# Designing a nanobody against a DUF7674 family protein

The target was a DUF7674 family protein from Burkholderiales, possibly just one domain of it. The binder was a 115-residue nanobody.

Target sequence: MMENWNGFITNLTQVELLKLARDDAISDWGEDIKITVLFASIGRKIAEEFDEYLPDELVYIFNIIESAMSASDIGLKTLVATGLLEALYSKAASDAILWKRIENQLGEASRKYLIEWGGWSE

Starting nanobody: QVQLVESGGALVQPGGSLRLSCAASGFAFNTEYNRWYRQAPGKEREWVAGMSRGGNFISYEDSVKGRFTISRDDARNTVYLQMNSLKPEDTAVYYCNVYIGKKYWGQGTQVTVSS

The two are predicted to dock like this:
């Protein structure tokens, strides 16, 4: 289900490296982890381990992210935008080659958000 | 202790086929991602094919799609790379790989495609 944050996480964690990222975050922060911290932890891991995902996994991940960024659920969109996407950018931005490769995976809504948030132009 | 052992590399003529094997010990392949890489002389190691631990994601590098097939035998704890329609540009040392918090590599197996 892409309609709330729990369904979003469930869908993302069909990708086994992201399941590990979720479990590591819960182990590090505890069962009462803030949802925004969980989303940020996942975004950071996507950047850190970008070369370890299969190409079809990257397509799947970024399609789910883009679906959430295009959805009417404002709460989910905010978590994805301010938690996951901002952490993804912040982790990757100092490596221009890595960032270009990640940028190429972003859907239109995701890319628009980061442009507006970060002040960079297309 | 995590160990990976590749085998099956050989000299083969263009258009030929080979099956590479990667036997694992210290872990089970169905609990980890299974990947094949290759490194041609003077080039960087490049990813070739991969399979997620449950098998629900399988991917290939573009130049090998339709020619190479990754598969797994859980009973033998072995991953395979079936390579068909081999070309001279497939000449490389082939490595299997798993990522368990860090990358683990085998020693590699040499594939040479030459007339």

The site was largely helical and acidic. The target's helices supplied the carboxylates of E16, E49, E52, D56 and E57, along with Q14, L17, L20, P55 and Y60, while V15, Y53 and L54 lay in loops.

All structures and outcomes here were computed, and none was measured. Numbering runs sequentially along each chain, without an antibody scheme. Each step mutated the parent, meaning the best nanobody so far.

## 1. G54R/N56Y/F57R

All three mutations fell in CDR2. G54 had hydrogen-bonded through its backbone to target E16, N56 had grazed target Q14 and E16, and F57 had packed against target V15, D56, E57 and Y60.

The modeled complex suggested that G54R/N56Y/F57R greatly loosened binding, and no reliable pose emerged. Arginine might seem suited to an acidic site, but added bulk and the lost phenyl ring may have outweighed any attraction.

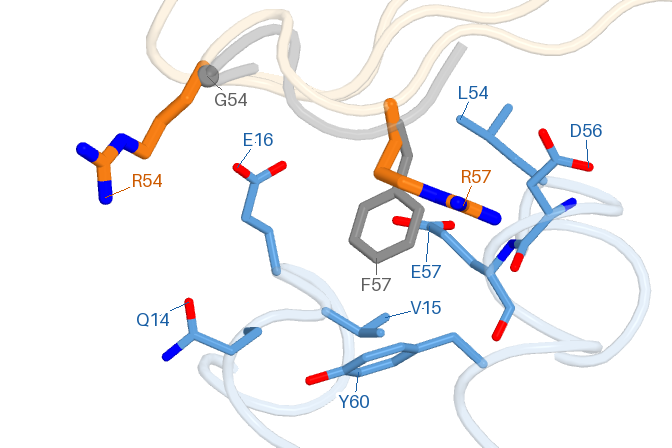
F57R and G54R overlaid on the parent's pose near target V15, E16, E57 and Y60, with old side chains gray, new ones orange and target residues blue. In every panel, a dashed line is a polar contact in that particular model; some don't hold up in repeat predictions, and the text doesn't count them.

## 2. R35N/G50F

R35 in CDR1 had hydrogen-bonded to the backbone of target E52, and G50 in CDR2 had only brushed target L54.

My guess from the prediction was that R35N/G50F weakened binding severely. The nanobody had no dependable placement. Asparagine lacks arginine's reach and charge, and phenylalanine may not have fitted where glycine sat.

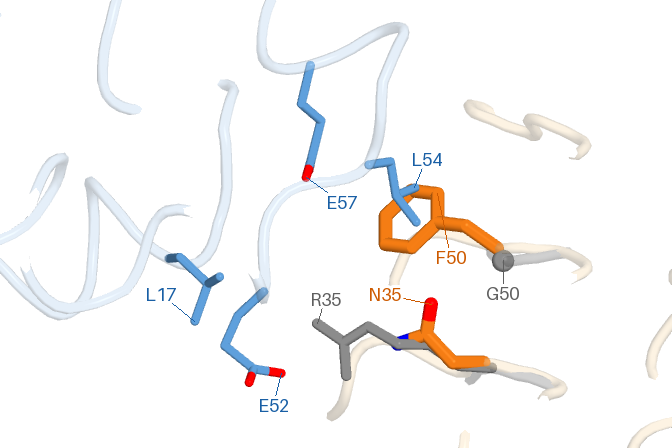
G50F and R35N overlaid on the parent's pose near target E52 and L54.

## 3. Y33H/S59L

Y33 in CDR1 had lain against target E16, L17, L54 and E57, hydrogen-bonding to E57. S59 in CDR2 had touched target P55 and bonded to the backbone of D56.

With Y33H/S59L, predicted binding went far down and the pose became uncertain. Histidine is shorter than tyrosine and leucine has no hydroxyl, so both hydrogen bonds were probably at risk.

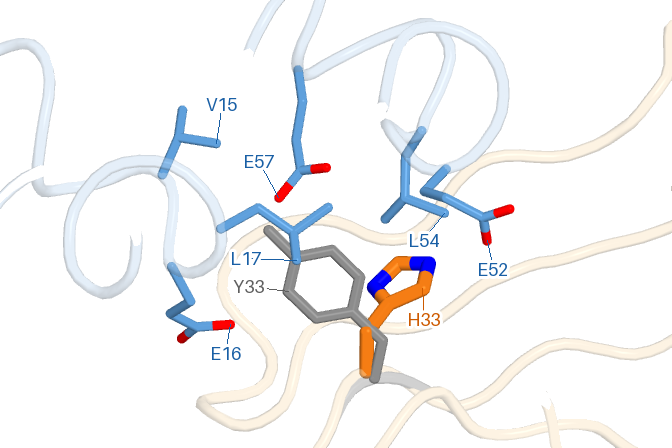
Y33H overlaid on the parent's pose near target L17, L54 and E57.

## 4. Y33N/Y99F

Y33 had bridged the target's leucines and E57. Y99 in CDR3 had packed against target E49 and E52 and hydrogen-bonded to E49.

Modeling suggested much looser binding for Y33N/Y99F, with no trustworthy pose. One mutation removed a ring and the other a hydroxyl, and either loss could have mattered.

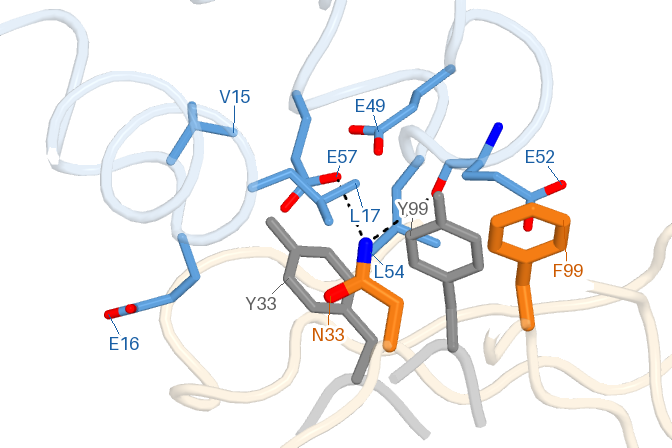
Y33N and Y99F near target L17, E49, E52 and E57.

## 5. N34D/G54S

N34 in CDR1 had made no steady contact with the target. G54 had offered target E16 only its backbone.

My reading of the prediction was that N34D/G54S strengthened binding, and this variant became the parent. S54 kept the backbone bond and added another hydrogen bond to E16, while D34 made no steady contact. Elsewhere, binder E32 settled against target L17 and L20, and binder R53 lost its E16 contacts, including a salt bridge. A small hydroxyl donor plausibly suited the carboxylate, though neither mutation was tested alone.

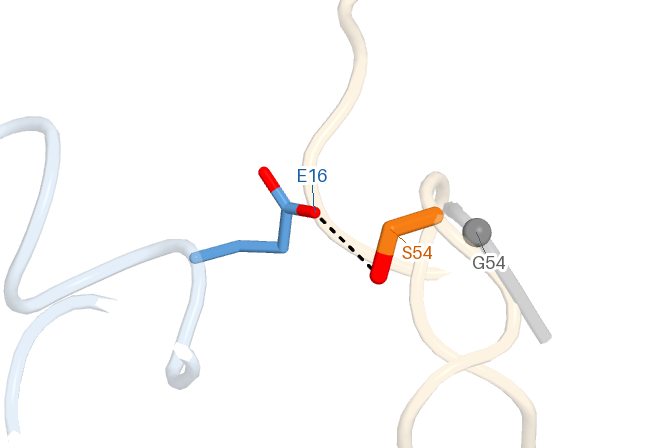
G54S beside target E16.

## 6. E32Y/K103N

E32 in CDR1 had rested on target L17 and L20. K103 in CDR3, initially salt-bridged to target E52, now scarcely reached it.

On making E32Y/K103N, computed binding went up, and both mutations were carried forward. Y32 covered the same leucines, N103 hydrogen-bonded to E52, and binder R53 regained its backbone bond to target E16. An aromatic ring probably suited the leucines better than a carboxylate, although the amide may have shared the credit.

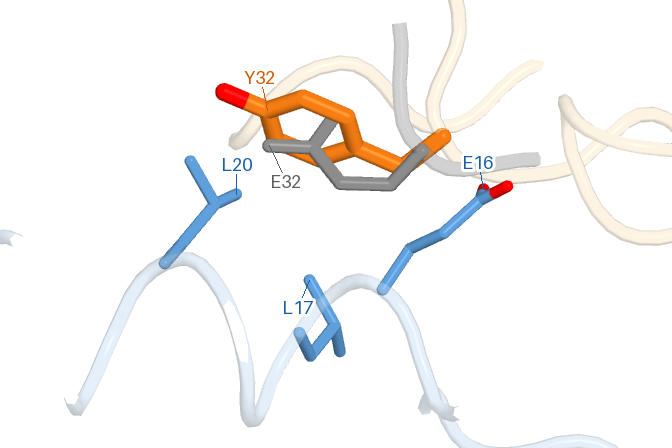
E32Y near target L17 and L20.

## 7. Y33N/G50M

Y33 now packed against target L17, E52, L54 and E57, still bonding to E57. G50 had lain at the edge of target L54.

The model suggested that Y33N/G50M loosened binding drastically, leaving no convincing pose. Methionine could in principle pack with leucine, but it may have lacked room, or failed to make up for the missing ring.

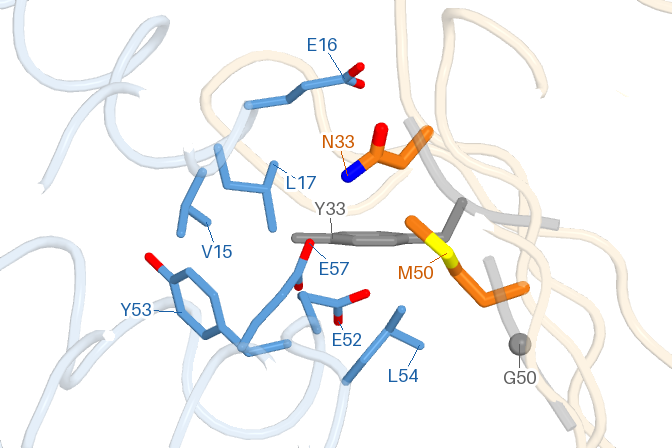
Y33N and G50M near target L17, L54 and E57.

## 8. S54T/F57L/Y99N

S54 had held target E16 through its backbone, and F57 had covered target V15, D56, E57 and Y60. Y99 had packed on target L17 and E52 and bonded to E49.

I took the prediction to mean that S54T/F57L/Y99N greatly weakened binding. Its placement was unreliable. Two aromatic rings went at once, which may have removed too much packing.

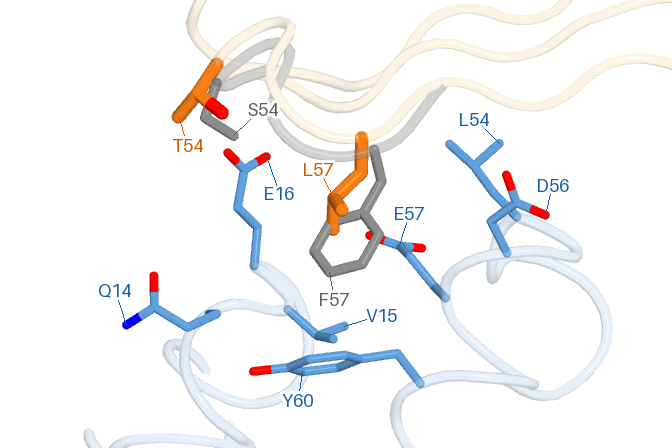
F57L and S54T overlaid on the parent's pose near target V15, E16 and Y60.

## 9. Y33W/F57Y

Y33 and F57 had both touched target E57, with Y33 also on target L17 and L54, and F57 on V15 and Y60.

With Y33W/F57Y, expected binding fell steeply and no firm pose was found. Both replacements were aromatic but larger, hinting that at least one position required a particular shape.

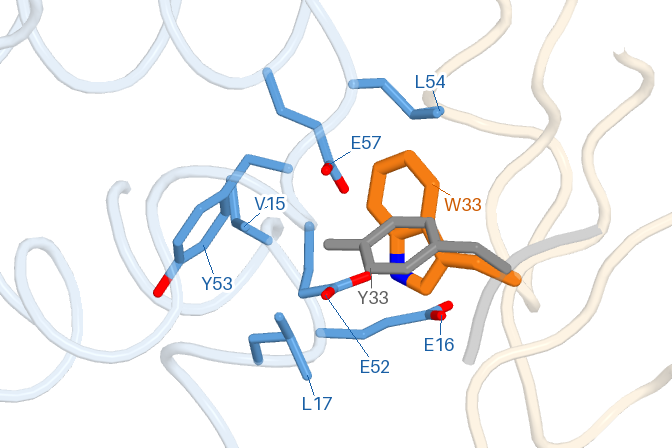
Y33W overlaid on the parent's pose near target L17, L54 and E57.

## 10. F57I/Y99G

F57 had occupied the target's V15 and Y60 patch, while Y99 had spanned target L17, E49 and E52.

The modeled complex pointed to far looser binding for F57I/Y99G, and the pose was doubtful. Branched isoleucine cannot reproduce a flat ring, and glycine has no side chain, so both patches probably lost cover.

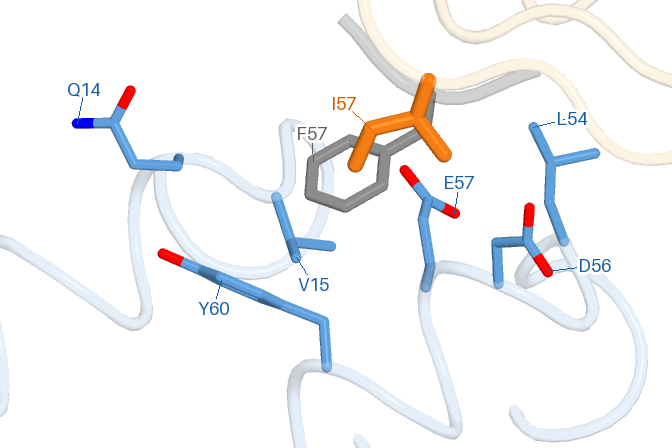
F57I overlaid on the parent's pose near target V15, E57 and Y60.

## 11. R53H/Y99N

R53 in CDR2 had packed against target E16 and bonded to it through the backbone. Y99 had reached target E49 while touching L17 and E52.

My guess from the model was that R53H/Y99N weakened binding. H53 kept only the backbone bond. N99 hydrogen-bonded to target E52 but lost the E49 bond and the packing, and binder Y33 lost contact with E52. The new bond apparently did not repay these losses. Since a pose survived, Y99N alone probably did not explain step 8.

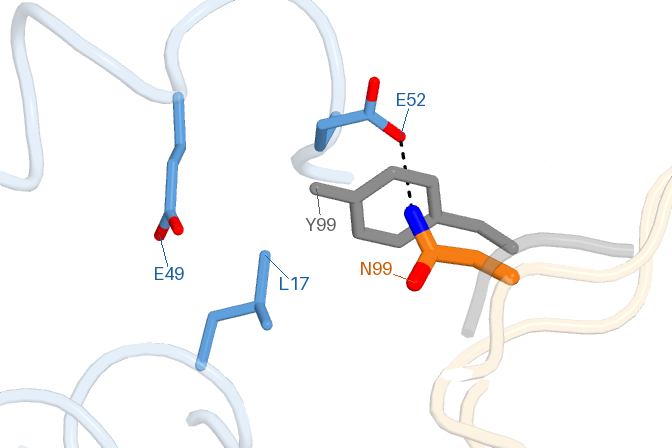
Y99N near target L17, E49 and E52.

## 12. R35Y/F57S

R35 now made both a salt bridge to target E52 and a bond to its backbone. F57 had lain against target V15, D56, E57 and Y60.

On making R35Y/F57S, predicted binding dropped sharply, with no credible pose. Tyrosine cannot form a salt bridge, and serine likely left most of the ring's space empty.

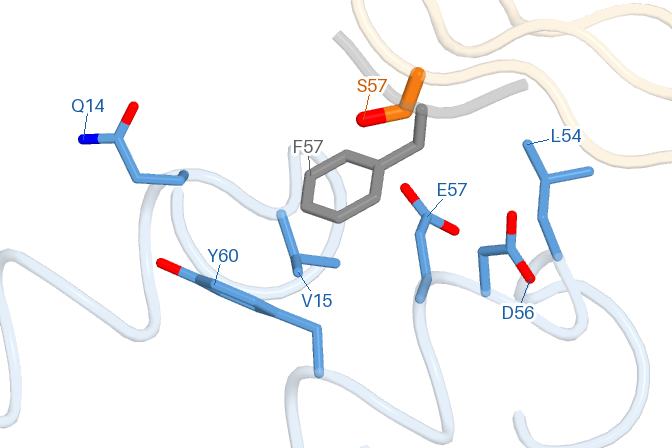
F57S overlaid on the parent's pose near target V15, E57 and Y60.

## 13. S59G/Y99L

S59 had touched target P55 and D56, bonding to both the backbone and side chain of D56. Y99 had paired packing with its bond to target E49.

The model suggested that S59G/Y99L loosened binding. G59 made no steady contact, and L99 still packed on target L17 and E52 without bonding to E49. Binder Y33 also lost its E52 contact, and R53 its backbone bond to target E16. The two missing hydroxyls were a likely cause.

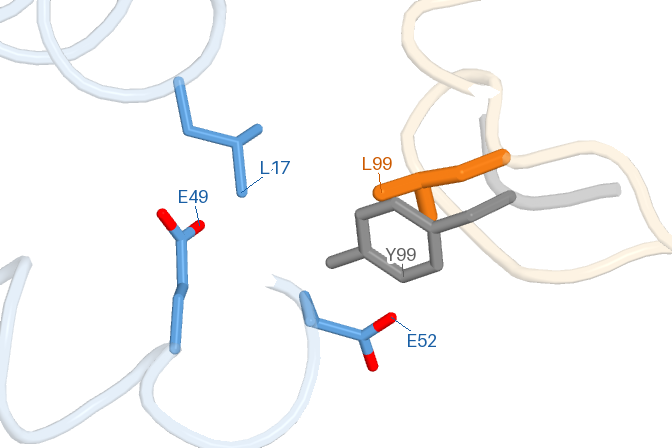
Y99L near target L17, E49 and E52.

## 14. R53H/S54N/I58Y

In CDR2, R53 and S54 had made backbone bonds to target E16, with R53 also packing against it. I58 had just grazed target D56.

My reading of the prediction was that R53H/S54N/I58Y strengthened binding, making this the new parent. H53 and N54 kept the backbone bonds, and N54 also packed on E16 and bonded to the backbone of target Q14. The unchanged binder N56 gained bonds to Q14's backbone and side chain, while Y58 stayed peripheral. Asparagine's longer reach may have built this network, though the three mutations were not separated. R53H had also appeared in step 11, so it did not ensure a gain.

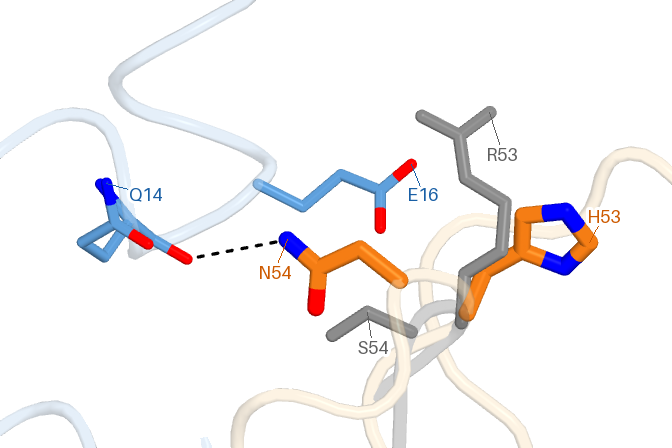
S54N and R53H near target Q14 and E16.

## 15. N56H/N103F

N56 had hydrogen-bonded to target Q14, and N103 to target E52.

With N56H/N103F, computed binding went far down and the placement became uncertain. Histidine may not have matched the amide's geometry, and phenylalanine has no donor for a carboxylate.

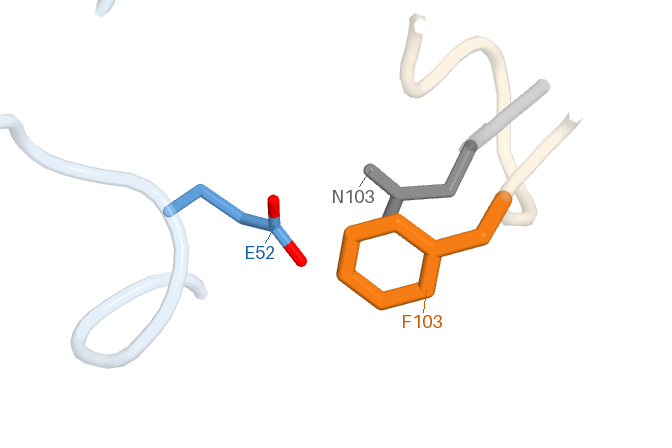
N103F overlaid on the parent's pose beside target E52.

## 16. Y33H/F57Y

Y33 had kept its packing and its bond to target E57. F57 now lay against target Q14, V15, E57 and Y60.

Modeling suggested that Y33H/F57Y loosened binding greatly, without a reliable pose. As in step 9, keeping rings was not enough. Histidine may have fallen short of E57, or the added hydroxyl may have crowded the target.

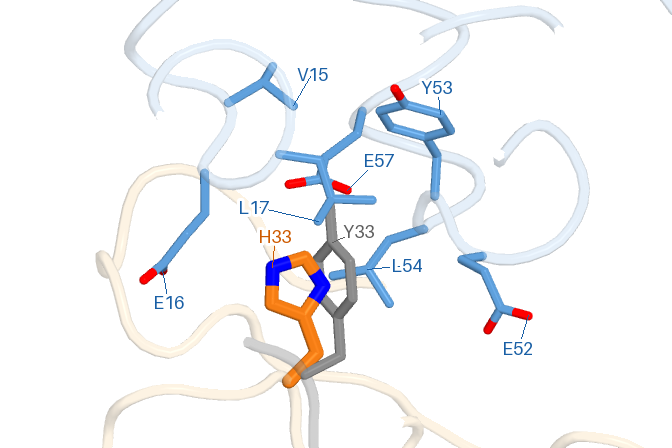
Y33H overlaid on the parent's pose near target L17, L54 and E57.

## 17. Y32N/F57I

Y32 had covered target L17 and L20, and F57 the patch around target V15 and Y60.

I read the prediction as much weaker binding for Y32N/F57I, which had no dependable pose. A small amide and a branched side chain probably covered these surfaces poorly.

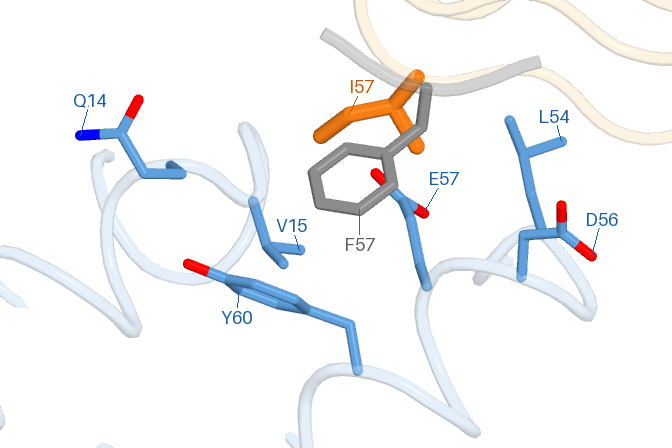
F57I overlaid on the parent's pose near target Q14, V15 and Y60.

## The best design and what the target favored

The best design came from step 14 and carried E32Y/N34D/R53H/S54N/I58Y/K103N in the sense of accumulated changes, position 54 having passed from glycine through serine. Its modeled interface was confident, and its predicted binding was far better than the start's.

Final nanobody: QVQLVESGGALVQPGGSLRLSCAASGFAFNTYYDRWYRQAPGKEREWVAGMSHNGNFYSYEDSVKGRFTISRDDARNTVYLQMNSLKPEDTAVYYCNVYIGKNYWGQGTQVTVSS

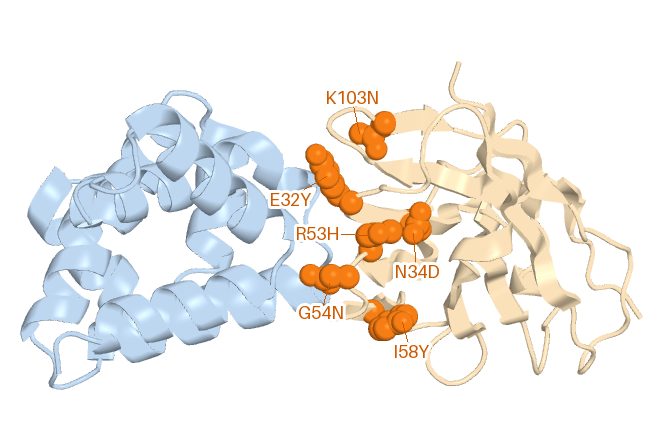
The final complex, with the target pale blue, the binder pale orange and side chains that differ from the start as orange spheres.

The predictions favored aromatic cover for the target's nonpolar patches: binder Y32 on L17 and L20, Y33 on L17 and L54 with a bond to E57, and F57 on V15 and Y60. Framework W47 rested on target P55 and was never varied. Every variant at binder position 33 or 57 lost its pose, even with another ring, though each carried additional mutations.

For the polar surface, they favored well-placed hydrogen-bonding groups. Binder R35 and N103 met target E52, Y99 reached E49, and S59 held D56. Binder N54 and N56 engaged target Q14, while the backbone at binder positions 53 and 54 held E16. Despite the site's acidity, neutral residues replaced K103 and R53 in improved designs.

The predictions argued against resizing Y33 or F57, removing R35 or the hydroxyls at 59 and 99, and putting bulk at G50. Because mutations always came in groups, these cautions remain inferences about individual positions.